Design review of a minibinder against a bacterial oxidoreductase

The target, a bacterial oxidoreductase or one domain of it: MATAQMVRDIMTTDPVCMPDSATITEAAEQMSRRNIGDVLVTDRQGNLEGVLTDRDIVVRALAEHKQPDSTLLRDVVSEPAVTIRPDEPVSRAVQLMREHALRRLPVTENGHAVGIVSIGDLATERDPDSALADISQSPPNR

The starting 94-residue minibinder: SDEESESDEENEELFRELLRALQELMEEFEEILESGGDSDDEEELEELLDEAFRFVLRILSVLKKIGGNSELFDELIKAASKFAALFDEFEERS

The two are predicted to dock like this:
């Protein structure tokens, strides 16, 4: 029986989530303290609104001259183009991340943020489907 | 109160050290990018970017401790704007 791995088997199951009312500074503190490059942004119900990365802090906030102490996460994140469910195959995550040039793919269940998949998670898989090796050697897009 | 004043001076010194380190990383990144490296340089460039983004996060944390200081914020904005431009250039070549 050929068993495809599921997203829940390789995803980060305890992603750092922050409310959309948090500030850029607060997100930067969480990223620095936890040594991570991204946080999930959620509403009060836990519904995913987007992903904020350290790159977004530089490009969408600082380079646009926004005050990090008063700029809210809701003002800089955008709805993610794609998400994936935890019961979907890893090969589907690879396809989506390649197609959309994504380094992070949020995992949702009924709209709620339950995890995140990174390129690193997929590359360490060493699956016979080694499309991830091509991604890690290829320059990232966007 | 005296402790707060001394802490602000220490934090300003730390801010400038971190900013200098970020600028040095960006110079190294720019040099490698301009040398027209092969795909072999891509991993090194990615590592430099990751480190530079971590420095930005630390700088923001320190700036918060200092409070409102428009001069230091302007310096950070200058560095961040240059960093964003280098990042865009890297993505176009990558």
């Amino acid at each position: 029986m050929a068993t495809a791995q599921m997203v829940r088997d390789i995803m980060t199951t305890d992603p750092v989530c922050m409310p959309d009312s948090a500030t850029i500074t607060e997100a930067a503190e969480q990223m620095s303290r936890r040594n991570i490059g991204d946080v999930l942004v959620t509403d009060r119900q836990g519904n995913l609104e987007g992903v904020l990365t350290d790159r977004d802090i530089v490009v969408r906030a600082l380079a646009e001259h926004k005050q990090p102490d008063s700029t809210l996460l809701r003002d800089v994140v955008s709805e993610p183009a794609v998400t994936i469910r935890p019961d979907e195959p890893v090969s589907r995550a690879v396809q989506l991340m390649r197609e959309h040039a994504l380094r992070r793919l949020p995992v949702t269940e009924n709209g709620h943020a339950v995890g995140i998949v990174s390129i690193g998670d997929l590359a360490t898989e060493r699956d016979p489907d080694s499309a991830l090796a091509d991604i890690s050697q290829s320059p990232p897009n966007r | 109160s005296d402790e707060e004043s001394e802490s602000d001076e220490e934090n300003e010194e730390l801010f400038r050290e971190l900013l200098r380190a970020l600028q040095e990383l960006m110079e190294e990144f720019e040099e490698i990018l301009e040398s027209g490296g092969d795909s072999d340089d891509e991993e090194e460039l990615e590592e430099l970017l990751d480190e530079a983004f971590r420095f930005v996060l630390r700088i923001l944390s320190v700036l918060k401790k200092i409070g409102g200081n428009s001069e230091l914020f302007d310096e950070l904005i200058k560095a961040a704007s240059k960093f964003a431009a280098l990042f865009d250039e890297f993505e176009e070549r990558s």

The site is mostly helical. The target's Ala28, Met31, Val58, Val59 and Leu62 offer a nonpolar surface, accompanied by charged Glu29, Asp54 and Arg55 and a loop from His65 to Asp69. The binder meets it with its second and third helices. All structures and outcomes here are computed, and none has been measured.

Binding after K64E is predicted to be far weaker than in the starting design. The binder's Lys64, on helix 2, rests against target Thr25 and forms a salt bridge with Glu29. With glutamate there, no reliable bound arrangement emerges, plausibly because attraction has become repulsion. The starting design remains the current lead.

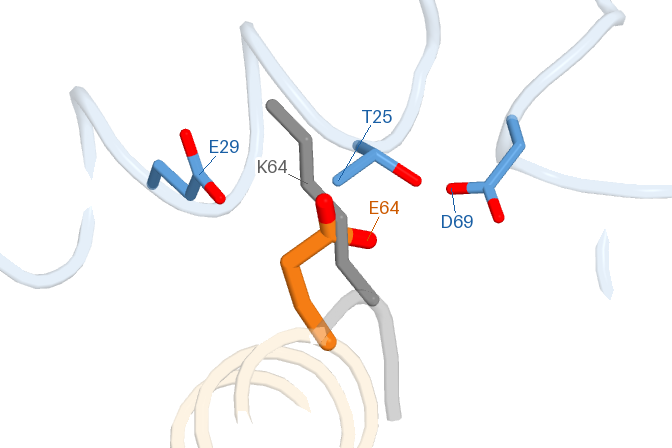
K64E near target Thr25, Glu29 and Asp69, with the old side chain gray, the new one orange and target residues blue. Here and below, any dashes link polar atoms that lie close in one sampled model; the description keeps to bonds found in a majority of the models.

The short version for F87Q: likely much worse binding. Phe87, on binder helix 3, lies against target Arg55 and Val59, whereas the glutamine variant cannot be placed with confidence. A polar amide probably cannot replace the ring's broad nonpolar face, and Phe87 stays.

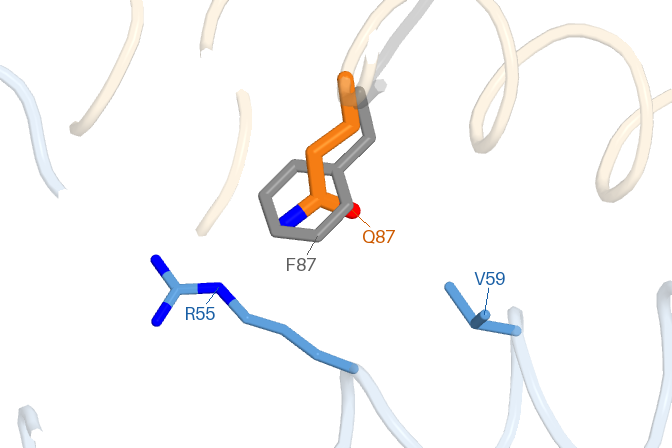
F87Q laid onto the earlier design's pose, with target Arg55 and Val59.

Note on A21G+I77Y: predicted binding goes up, and this becomes the current lead. Position 21, on binder helix 1, has no lasting target contact either way. On helix 3, Tyr77 retains isoleucine's contacts with target Leu62 and His65, adds Lys66 and Pro68, and hydrogen bonds to Gln67 and the Lys66 backbone. A ring tipped with a hydroxyl seems well suited to this partly polar loop, although neither mutation is tested alone.

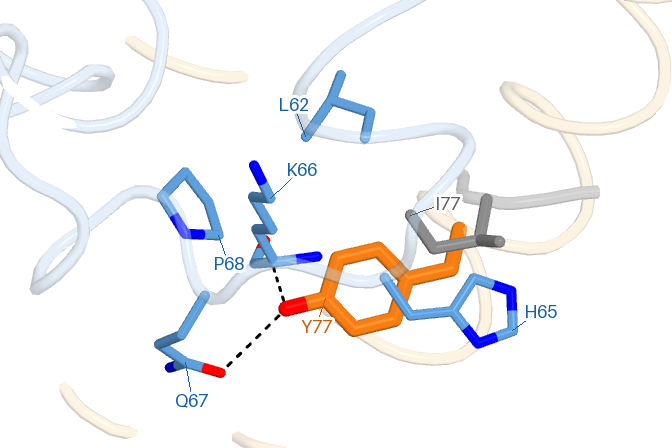
I77Y with target Leu62, His65, Lys66, Gln67 and Pro68.

Binding after F53W+L57Y is modelled as far weaker, so the pair is dropped. On binder helix 2, Trp53 meets target Asp54, Arg55 and Val58 as phenylalanine does. Tyr57 keeps target Met31 and Asp54, trades Ala28 for Ser32 and hydrogen bonds to Asp54. Elsewhere, binder Tyr77 loses target Pro68. The added bulk may shift the binder, but either mutation could be responsible.

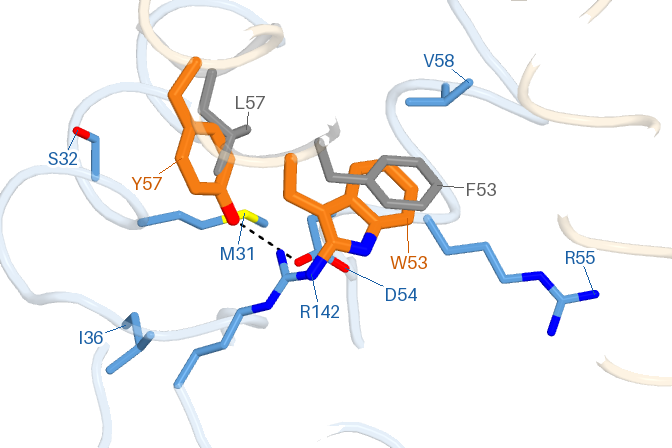
F53W+L57Y with target residues including Met31, Ser32, Asp54, Arg55 and Val58.

The short version for E44R: likely no change. Neither side chain at this helix 2 position steadily touches the target, which may be why the charge reversal is tolerated. It is not kept.

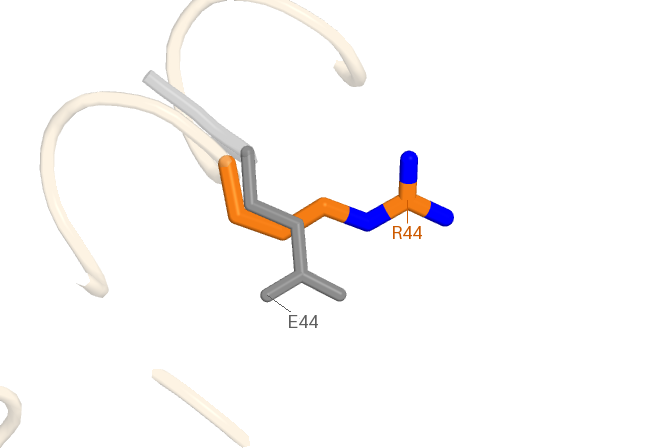
E44R, with no target residue close enough to draw.

Note on F73W: computed binding goes down. In the current lead, Phe73 on helix 3 covers target Gln67, Pro68 and Asp69. Tryptophan gives up Asp69, and the binder's Tyr77 again loses target Pro68. The larger ring may disturb how these aromatic neighbours share the loop, and phenylalanine stays.

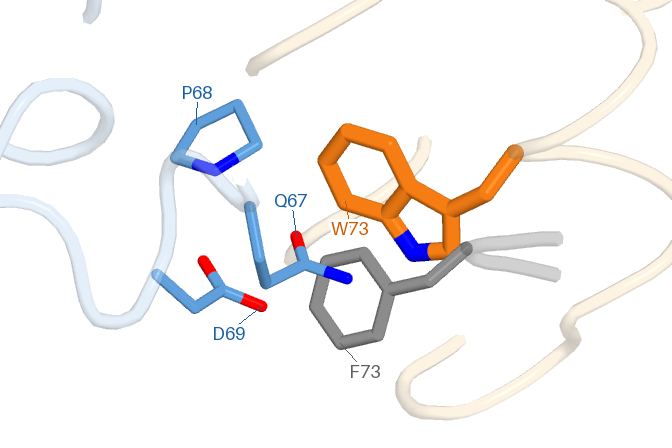
F73W beside target Gln67, Pro68 and Asp69.

Binding after L57N is expected to be about the same. The binder's Leu57 touches target Ala28, Met31 and Asp54, while asparagine keeps only Ala28 and Met31. The position apparently tolerates a small polar side chain, but the current lead is unchanged.

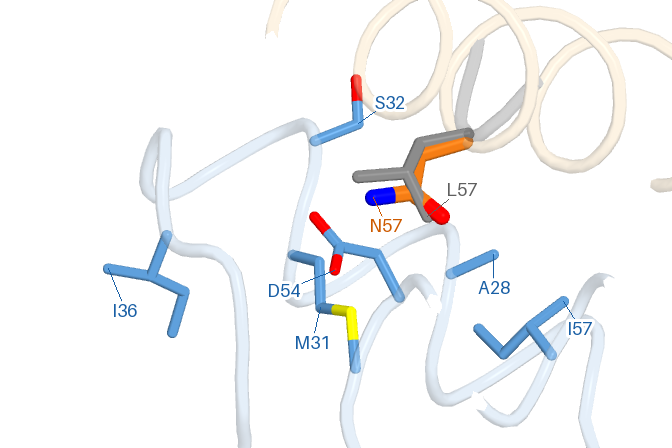
L57N with target residues including Ala28, Met31 and Asp54.

The short version for A80L: likely much worse binding. Ala80, on binder helix 3, sits against target Leu62. Leucine does too, but binder Leu76 loses that same residue, and binder Tyr77 loses target Lys66 and Pro68. This suggests a tight spot where extra bulk props the helix away. Alanine stays.

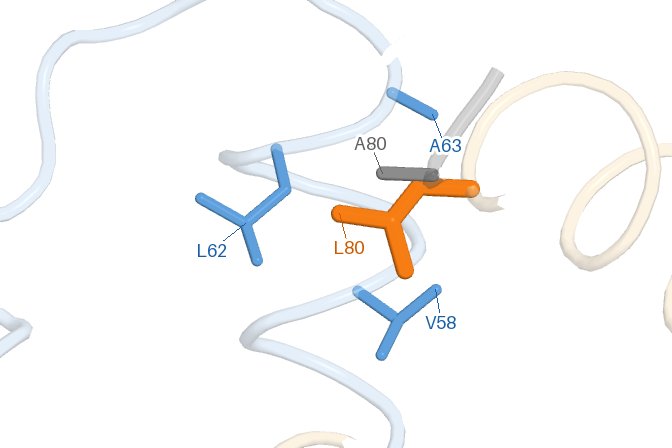
A80L near target Val58, Leu62 and Ala63.

Note on A80K: predicted binding drops steeply, and the mutation is discarded. Where alanine rests on target Leu62, lysine leaves the complex too uncertain for its contacts to be read. A long, charged side chain is presumably hard to accommodate against this nonpolar patch.

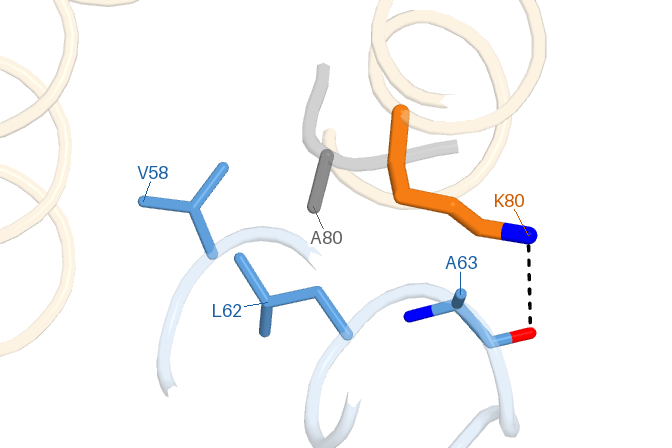
A80K near target Val58, Leu62 and Ala63.

Binding after L57I+K64R is predicted to be weaker, and neither mutation is kept. The binder's Ile57 preserves leucine's contacts and adds target Ser32. Its Arg64 still touches target Thr25 and forms the salt bridge with Glu29. These contacts do not explain the decline, and this step cannot assign it to either mutation.

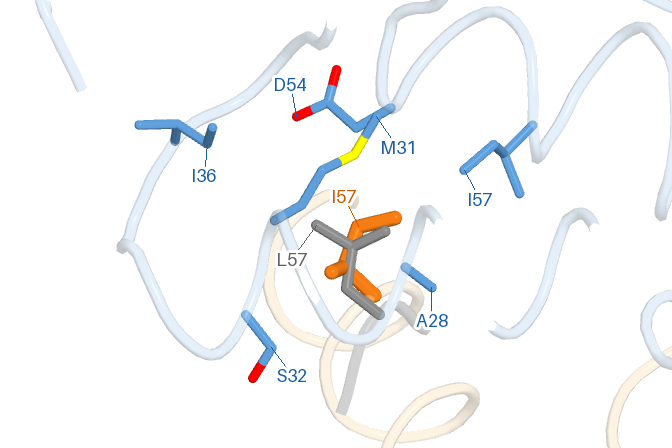
L57I with target residues including Ala28, Met31, Ser32 and Asp54.

The short version for L57K+F73Y: likely no change. Binder Lys57 retains leucine's contacts, adding a salt bridge to target Asp54 and a hydrogen bond to the Ile36 backbone. Binder Tyr73 stays on target Pro68 but exchanges packing against Gln67 and Asp69 for a hydrogen bond to Asp69. The mutations may offset each other, or the new polar bonds may only repay the cost of shedding water. The pair is set aside.

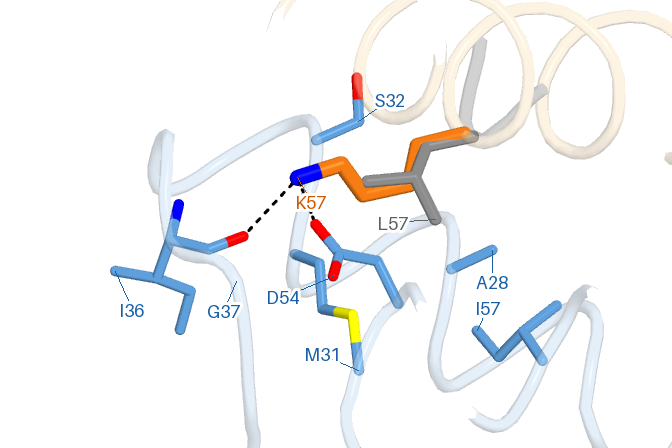
L57K with target residues including Ala28, Met31, Ile36 and Asp54.

Note on L57M: modelled binding goes up. Methionine keeps leucine's contacts with target Ala28, Met31 and Asp54 and also reaches the target's own Ile57, which none of the other side chains tried here does. Its flexible, unbranched, nonpolar chain probably fills the space better. L57M joins A21G and I77Y in the current lead.

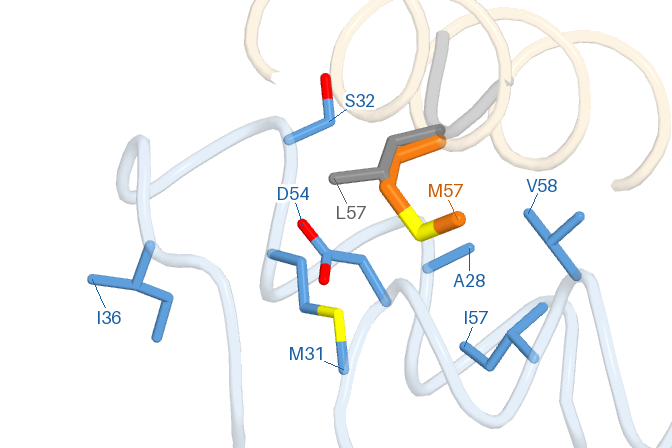
L57M with target residues including Ala28, Met31, Asp54 and Ile57.

Binding after S61A is computed to be about the same. Serine and alanine at this helix 2 position both touch target Glu29, so the hydroxyl seems to contribute little. The current lead keeps serine.

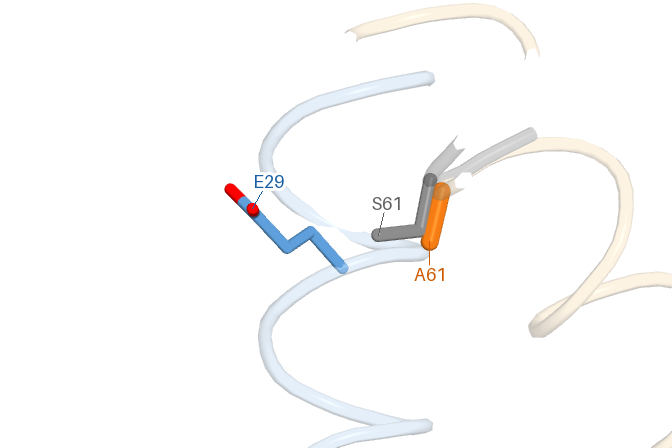
S61A beside target Glu29.

The short version for E43R+R58Q: likely no change, and neither is carried forward. On binder helix 2, position 43 has no persistent target contact, and position 58 only grazes target Ser32 before and after. Both appear too peripheral for these changes in charge to matter.

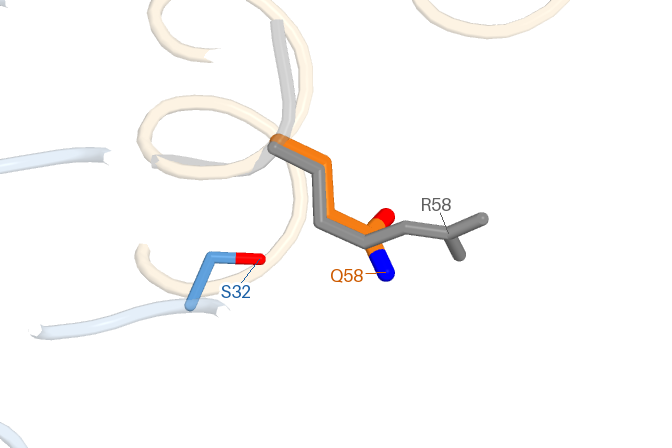
R58Q beside target Ser32.

Note on L45M: predicted binding stays put. This conservative swap on binder helix 2 makes no steady target contact with either side chain, and leucine is retained.

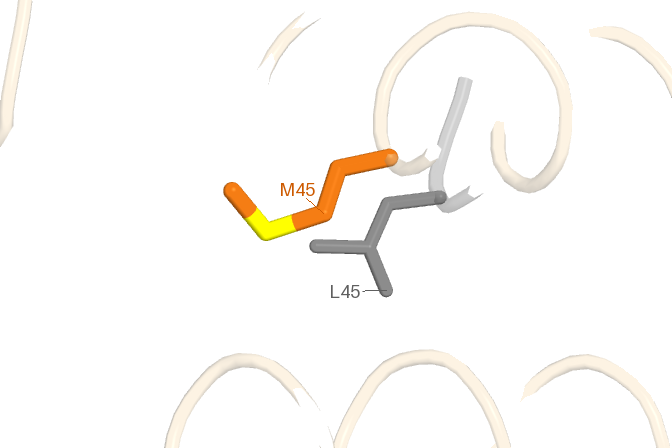
L45M, with no target residue near enough to show.

Binding after A80H is expected to be weaker. Histidine keeps alanine's contact with target Leu62, adds Val58 and Ala63, and hydrogen bonds to the Val58 backbone. However, binder Leu60 and Leu76 both lose target Leu62, and binder Tyr77 loses target Lys66. Bulk again seems to cost the surrounding packing, though the new contacts may make the penalty milder than for leucine or lysine. Alanine remains.

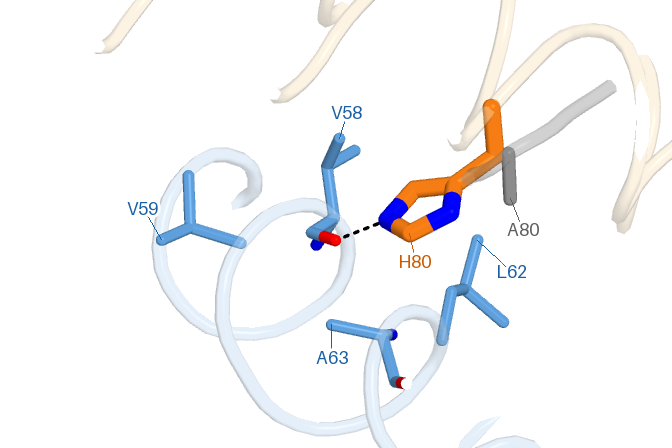
A80H with target Val58, Val59, Leu62 and Ala63.

The short version for S81E: likely no change. Ser81, on binder helix 3, only brushes target Ala63 and His65. Glutamate settles against both and hydrogen bonds to His65, while binder Lys64 loses a contact with target Glu26. Gain and loss may cancel, and the mutation is not adopted.

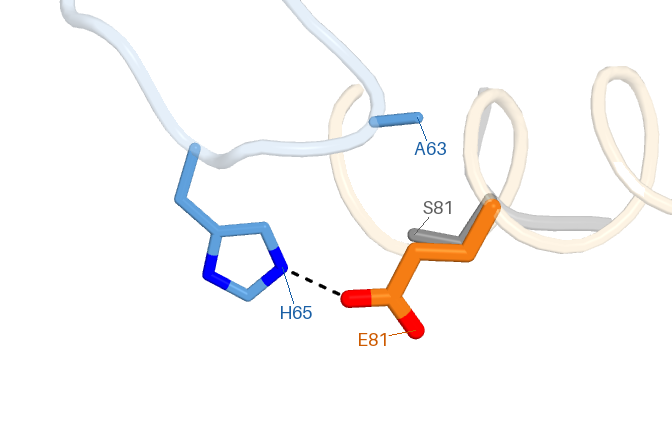
S81E beside target Ala63 and His65.

Note on S39P+E43R: computed binding holds about level. Neither of these helix 2 positions steadily engages the target beforehand. Afterwards, binder Pro39 still does not, and Arg43 only skims target Gln137, apparently too lightly to help. The current lead stands.

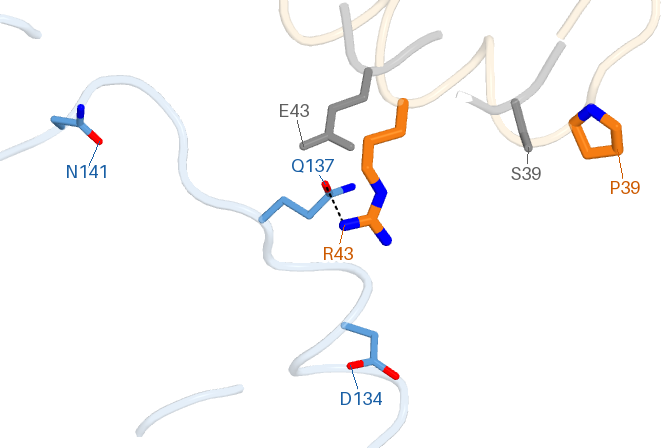
S39P+E43R with target Asp134, Gln137 and Asn141.

The best design overall carries A21G+L57M+I77Y and is predicted to bind better than the start, with a confidently modelled interface: SDEESESDEENEELFRELLRGLQELMEEFEEILESGGDSDDEEELEELLDEAFRFVMRILSVLKKIGGNSELFDELYKAASKFAALFDEFEERS

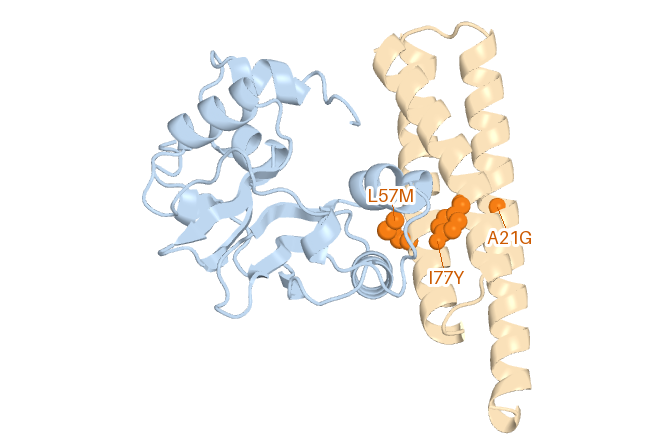
The final complex, with the target pale blue, the binder pale orange and side chains that differ from the start as orange spheres.

The predictions favor a binder that covers the target's nonpolar surface closely and matches the polar groups around it. On binder helix 2, Phe53, Val56 and Leu60 provide nonpolar packing across target Val58, Ala28 and Leu62, though none is varied alone. Binder position 57 tolerates some polarity but does best with methionine, and position 64 favors lysine opposite target Glu29. On binder helix 3, the preferred set is Phe73 and Tyr77 against the target's loop, Leu76 and a small Ala80 against its Leu62, Phe83 on its Val58, and Phe87 over its Arg55 and Val59.

They disfavor a negative charge at binder position 64, a polar amide at 87, tryptophan at 73, larger side chains at 80, and the pairs F53W+L57Y and L57I+K64R. Peripheral mutations generally leave predicted binding unchanged, and a new contact tends not to help when it costs the packing of neighbouring residues.